Designing a small binder against an IrrE N-terminal-like protein

A tryptophan on a beta strand marks this site on the target, an IrrE N-terminal-like domain-containing protein from Alicyclobacillaceae. All structures and binding effects below came from computation, and none was measured.

Target sequence: MSVHMPEEIHGAVQQLVDTFETNDPFRLSRLLHLHLLPGRTPAGIWGILMRYDNESFFGYDISISADKQRIYIAHEIGHLVLHGDHAPLFLELDEPRPSALEAEAQAFATDLLQEPERSLLQLNENWVLGHLGP

Starting binder, 92 residues: MKKKKIKIHFEFFDDPDDPLATKQVVVLLVFVVLDFLKEKMGMSREEVQKKKRRVLKEAGLSESDIPPEKFKELYPEFSDWIEQIFEKILKV

Modelled complex:
């Protein structure tokens, strides 16, 4: 999976906004047919992304601020748009997501939401993607 | 019929005053997911234990870093949340 140039990230955001006429991550999720699963997450976790059979399920915490919810959903949309479903659908315990990909999703979310990049620095931890097999 | 594998990614924020607590919560959540996969999706006990050891190693934690009282306190809440998510996933 290749790293994107900043102008490519901006272009992806603009194409998305131009196509769907909104920058609201909740509306975009519905228009992109992504499955939002609102709930109460434990212990300050903002959300969980689960992928199954080429579909994406975003479990997110309704008890955090609306701004944090928007940031999380925008960040995950950024992963789907920029990084796609090319990786196997696994729990990747020994394959942490590279920091470059997280930085791209952060830049995507910042551009989409027009928020300072600093607000996204606290999302990043570099573990817990794994393989799940039946 | 074998189903496709499930990819799970956790998003959380660091508590700069207690980064160990954040790692503990993530590890516990992974343990809940693995236990669910054993109980409901047929993952073997051996594979679950291997993956639990791996996630502890990836976190730089040992089993002693996972206090049993915190696990017992948080586990039902995590389990309920994970069950709700999987119910939606398996209906699709």
């Amino acid at each position: 999976m290749s790293v994107h140039m900043p102008e490519e990230i901006h272009g992806a955001v603009q194409q998305l906004v131009d196509t769907f006429e909104t920058n609201d991550p909740f509306r975009l999720s519905r228009l992109l047919h992504l499955h939002l699963l609102p709930g109460r997450t434990p212990a300050g976790i903002w959300g969980i992304l689960m992928r199954y059979d080429n579909e994406s399920f975003f479990g997110y915490d309704i008890s955090i601020s609306a701004d944090k919810q928007r940031i999380y959903i925008a960040h995950e949309i950024g992963h789907l748009v920029l990084h796609g479903d090319h990786a196997p659908l696994f729990l990747e315990l020994d394959e942490p997501r590279p920091s470059a990909l997280e930085a791209e999703a952060q830049a995507f979310a910042t551009d989409l939401l027009q928020e300072p990049e600093r607000s996204l620095l606290q999302l990043n931890e570099n573990w817990v993607l794994g393989h799940l097999g039946p | 019929m074998k189903k496709k594998k499930i990819k799970i990614h956790f998003e959380f924020f660091d508590d700069p005053d207690d980064p160990l607590a954040t790692k503990q919560v993530v590890v516990l959540l992974v343990f809940v997911v693995l236990d669910f996969l054993k109980e409901k999706m047929g993952m073997s006990r051996e594979e679950v234990q291997k993956k639990k050891r791996r996630v502890l190693k990836e976190a730089g934690l040992s089993e002693s870093d996972i206090p049993p009282e915190k696990f017992k306190e948080l586990y039902p809440e995590f389990s309920d949340w994970i069950e709700q998510i999987f119910e939606k996933i398996l209906k699709v």

The binder's strand paired with the target's from Trp46 to Arg51, while its helices covered neighbouring hydrophobic side chains. Each step altered the incumbent, the best design so far, and was judged against it. Replacements always refer to the binder.

Step 1. Ile6Val shortened a loop residue that rested on target Tyr52. Predicted binding hardly moved, and the incumbent stayed. Valine reached both Met50 and Tyr52, so either branched side chain seemed adequate.

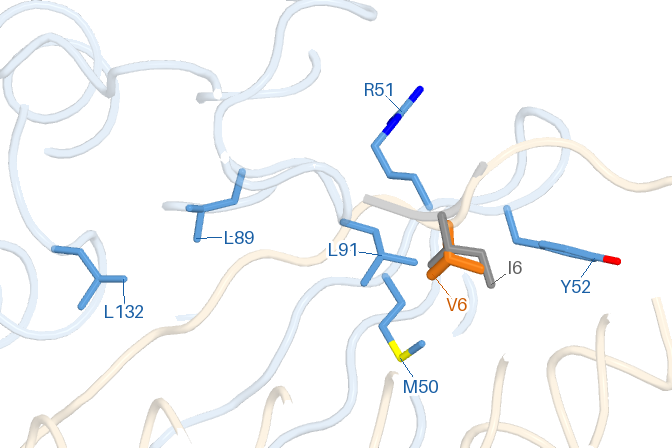
Ile6Val near Met50 and Tyr52, with the old side chain gray, the new one orange and target residues blue. The close-ups each come from a single predicted structure, whose polar contacts are dashed; the text follows the consensus of the predictions, so the two can differ.

Step 2. Arg54Val removed a second-helix salt bridge to target Asp94. The modelled interface was about as good as before, and the replacement was dropped. Valine made no lasting target contact, suggesting that the bridge had contributed little.

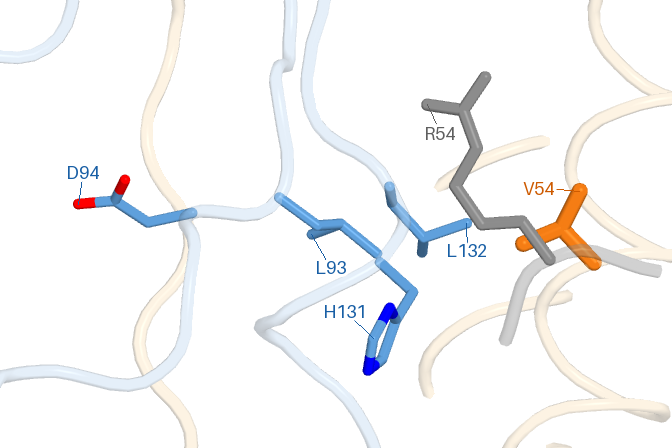
Arg54Val near target Leu93 and Asp94.

Step 3. Ile8Val trimmed a strand residue lying against target Ile48, Met50 and Leu91. The result was a predicted gain, and this became the incumbent. Valine kept the same partners, so the contacts offered no explanation; perhaps less bulk let the strands sit together more easily.

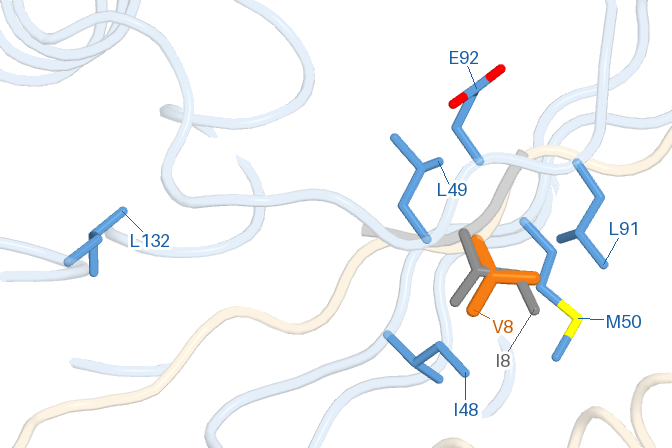
Ile8Val among target Ile48, Met50 and Leu91.

Step 4. Lys7Pro altered the residue just before the binder's strand, whose backbone hydrogen-bonded to target Arg51. A large predicted loss ruled it out. No reliable binding mode emerged, leaving the cause uncertain, although proline's ring restricts the backbone and may have been hard to accommodate in this design.

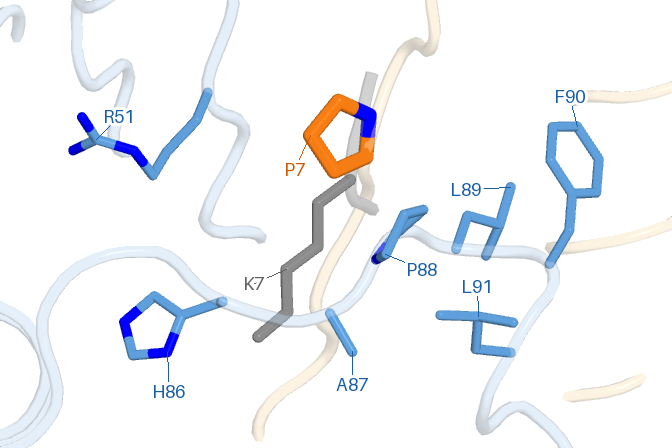
Lys7Pro beside target Arg51 and Pro88.

Step 5. Lys4Glu, Lys51Glu and Ile85Phe came together. Binder Lys4 had touched target Tyr52 and formed a salt bridge with Asp53, Lys51 had touched target Leu91, and Ile85 had met target Leu37 and Met50. The variant was predicted to bind worse and was discarded. Its placement was too uncertain to interpret. Repulsion from Asp53 or crowding by phenylalanine was plausible, but no replacement could be singled out.

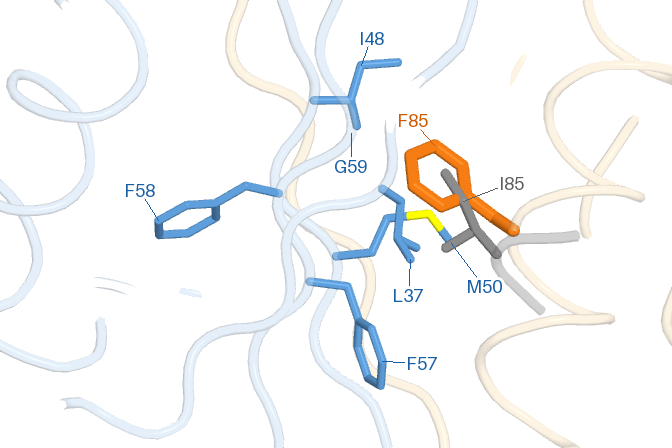
Ile85Phe near target Leu37, Met50 and Phe57.

Step 6. Lys88Glu reversed a charge on the third helix, where lysine leaned on target Leu37. This was expected to enhance affinity and was carried forward. The binder shifted, and glutamate touched both Leu37 and Phe57. No salt bridge appeared, and lysine had also reached Phe57 in step 2 without benefit, so the reason remained unclear.

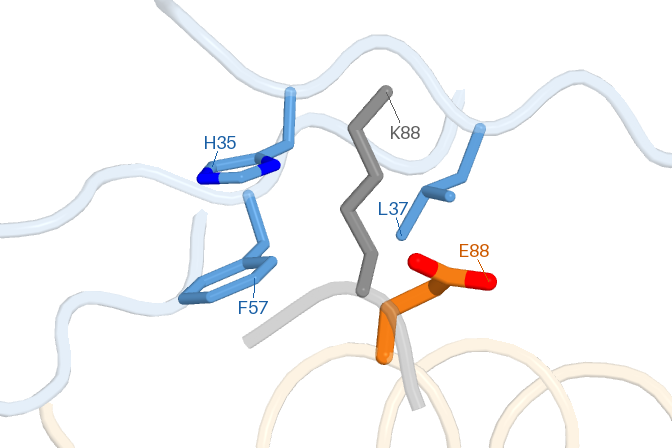
Lys88Glu beside target Leu37 and Phe57.

Step 7. Asp14Pro changed a loop residue with no persistent target contact. The prediction was essentially level, so aspartate remained. Proline also stayed clear of the target, which probably explained the tolerance.

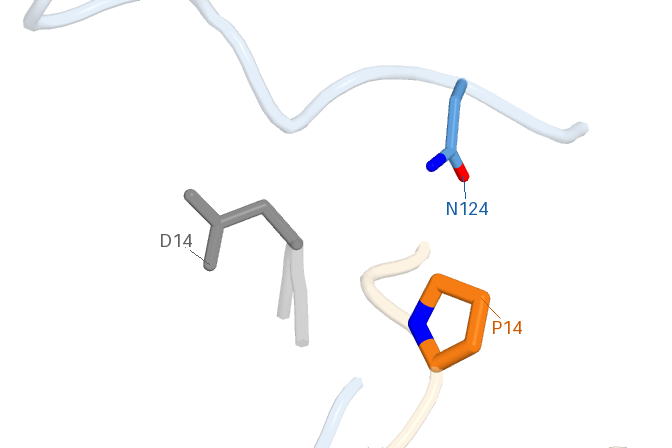
Asp14Pro near target Asn124, with the old binder overlaid on the new pose.

Step 8. Lys7Pro was combined with Phe13Asp and Val25Leu. Lys7 had bonded to the backbone of target Arg51, Phe13 had covered target Gly44 and Trp46, and Val25 had met target Ile45. The modelled interface deteriorated sharply, and the set was rejected. Yet Pro7 kept the backbone bond, Asp13 touched Trp46 and bonded to Gly44's backbone, and Leu25 still met Ile45. These contacts did not account for the loss.

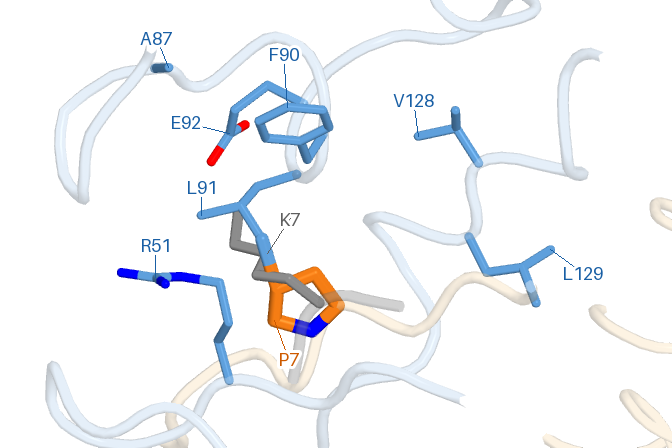
Lys7Pro near target Arg51, Phe90 and Leu91.

Step 9. Lys7Pro was tried alone, now alongside the incumbent's Glu88, again at the backbone link to target Arg51. It was predicted to destabilize the complex severely and was not kept. The binder moved, proline only grazed Arg51, and binder Lys4 lost target Tyr52 and Asp53. Proline alone could therefore have sufficed for the loss in step 8.

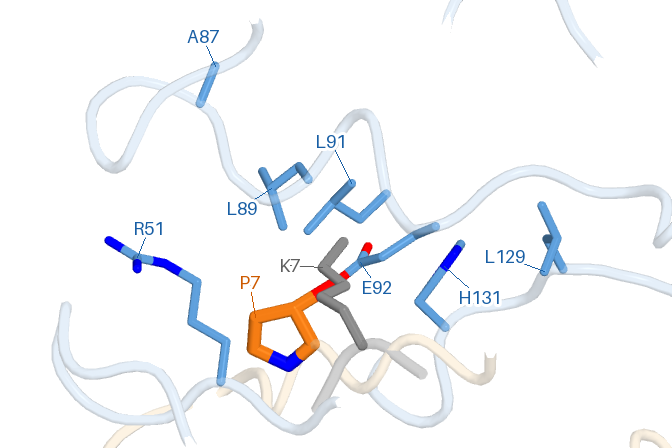
Lys7Pro with target Arg51, Leu89 and Leu91.

Step 10. Phe10Leu replaced a strand aromatic that sat on target Ile48. Expected affinity was little changed, and the incumbent held. Leucine touched Ile48 and Leu129, implying that hydrophobic contact here did not require a ring.

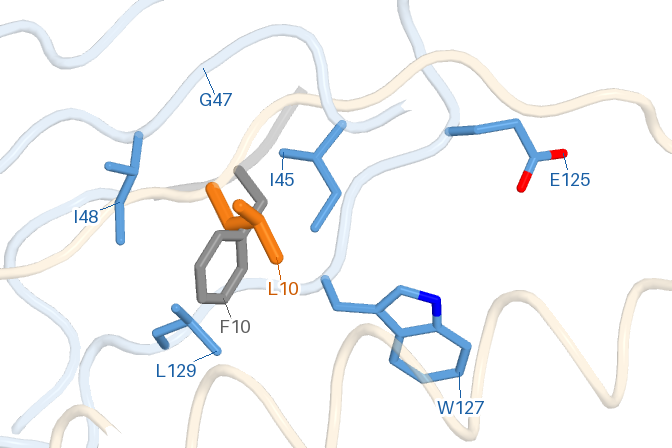
Phe10Leu near target Ile48 and Leu129.

Step 11. Phe13Val took away the ring lying over target Gly44 and Trp46. There was no clear predicted gain or loss, so phenylalanine stayed. Valine still touched Trp46, and its backbone hydrogen-bonded to Gly44. Aromatic packing against the tryptophan appeared dispensable.

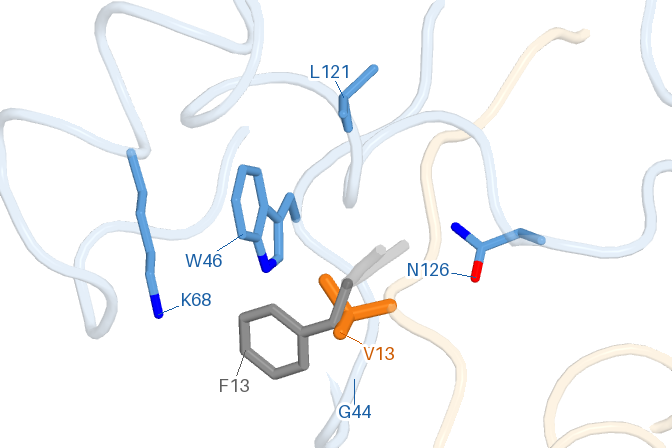
Phe13Val beside target Gly44 and Trp46.

Step 12. Lys7Pro was joined by Glu11Leu and Phe12Leu. Lys7 had bonded to target Arg51, and Phe12 had rested on target Ile45. Glu11 had paired with the backbone of target Trp46 and Gly47, touched Tyr72 and hydrogen-bonded to His75, close to the acidic Glu76 and Glu102. The trio was predicted to bind better and became the incumbent. In a shifted pose, Pro7 retained its backbone bond and touched target Arg51 and Pro88, while Leu12 kept Ile45. Leu11 preserved the strand pairing and met target Tyr72, His75 and Leu123. Relief of charge repulsion was a plausible contributor, and the new pose may have accommodated proline, but the individual effects were not separated.

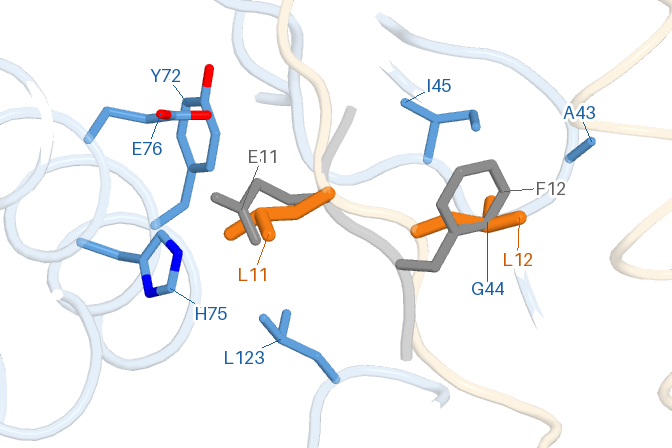
Glu11Leu and Phe12Leu near target Ile45, Tyr72, His75 and Glu76.

Step 13. Pro7Val removed the proline that bonded to target Arg51 and lay against it and Pro88. This was expected to reduce affinity, so proline stayed. Valine kept the backbone bond and touched target Val128, but the binder shifted: its Ile6 and Val8 lost target Met50, and its His9 lost target His79. Proline's value evidently depended on the surrounding sequence, and here it may have held the strand in place.

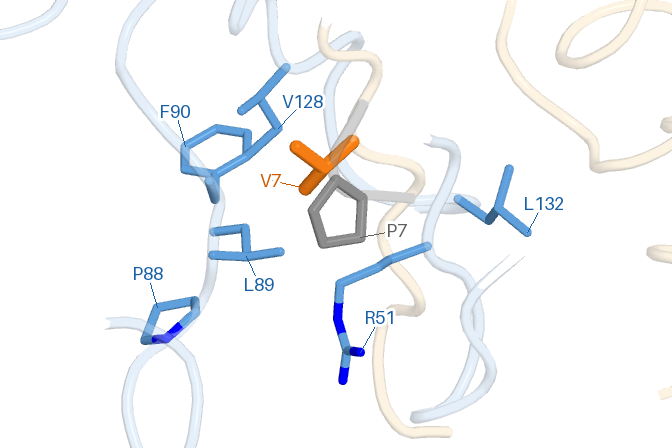
Pro7Val near target Arg51, Pro88 and Val128.

Step 14. Lys5Arg kept the charge of a loop residue that formed a salt bridge with target Glu92. Modelled binding was much the same, and lysine was retained. Arginine lacked that bridge and only brushed target Arg51, suggesting another expendable ion pair.

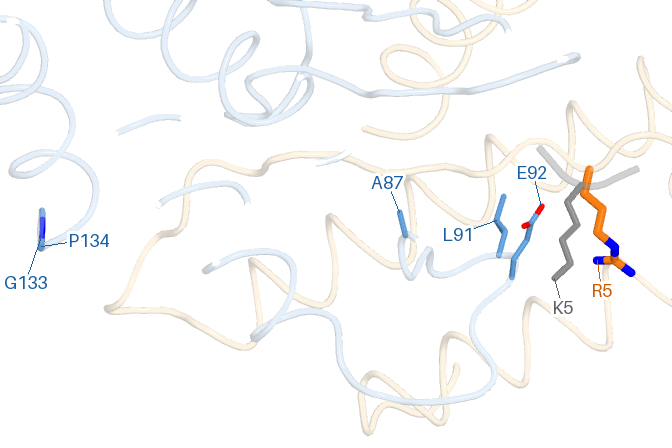
Lys5Arg near target Glu92 and Pro134.

Step 15. Phe13Asp, this time alone, replaced the ring touching target Trp46. The modelled interface improved, giving a new incumbent. Aspartate still touched Trp46, hydrogen-bonded to it, formed a salt bridge with target Lys68 and made a backbone bond to Gly44. Valine had gained that backbone bond without benefit in an earlier design, so the carboxylate's interactions were the likelier cause. In step 8, the accompanying replacements may have masked any advantage.

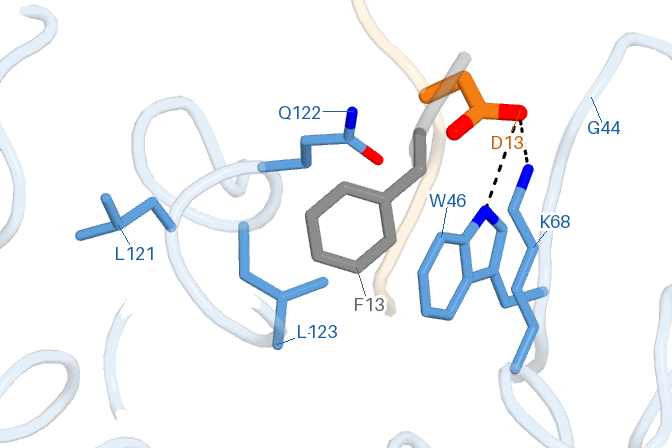
Phe13Asp with target Gly44, Trp46 and Lys68.

Step 16. Leu11Arg put a positive charge where leucine paired with target Trp46 and Gly47 and touched Tyr72 and Leu123. A predicted loss followed, and leucine stayed. Arginine kept the pairing, touched target Trp46, Tyr72 and Trp127, and hydrogen-bonded to Asn124 and the backbone of Leu123, while binder His9 lost target Glu102. The new bonds may not have repaid the cost of taking a charged group out of water.

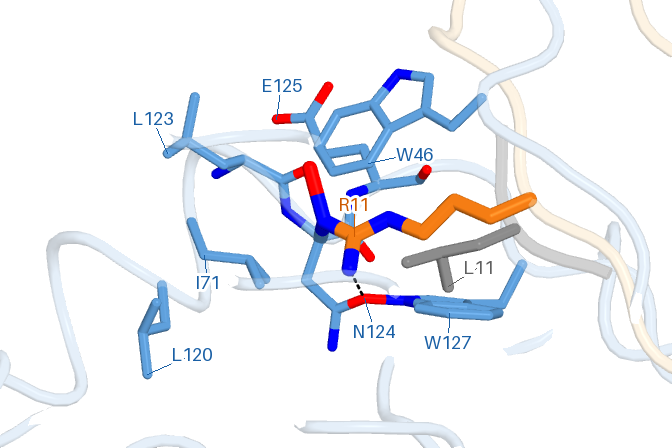
Leu11Arg among target Trp46, Leu123, Asn124 and Trp127.

The best design overall came from step 15. It carried Lys7Pro, Ile8Val, Glu11Leu, Phe12Leu, Phe13Asp and Lys88Glu, had a confidently modelled interface, and was predicted to bind far better than the start.

Final binder: MKKKKIPVHFLLDDDPDDPLATKQVVVLLVFVVLDFLKEKMGMSREEVQKKKRRVLKEAGLSESDIPPEKFKELYPEFSDWIEQIFEEILKV

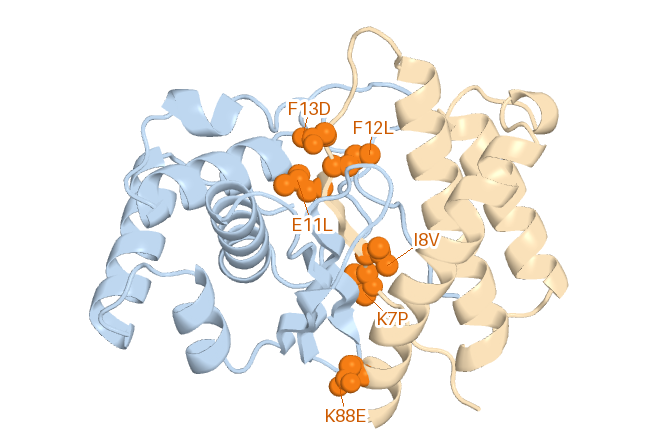
The final complex, with the target pale blue, the binder pale orange and side chains differing from the start as orange spheres.

For this target, the predictions favored backbone pairing from binder positions 7 to 13 along target Arg51 to Gly44. They favored compact valine at 8 against Ile48 and Met50, hydrophobic residues at 10 and 12 against Ile48 and Ile45, leucine at 11 by Tyr72, and aspartate at 13 by Trp46 and Lys68. Binder His9, never varied, hydrogen-bonded to target Glu76, His79 and Glu102 in the final model. On the third helix, Phe78, Trp81, Ile85 and Ile89 covered the target's hydrophobic surface from Pro42 and Ile45 to Leu37 and Phe57, with glutamate preferred over lysine at 88.

The predictions argued against arginine at 11, perhaps glutamate there too, and the combined replacements at 4, 51 and 85. Proline at 7 was favored only in designs with leucines at 11 and 12, and was best avoided without them.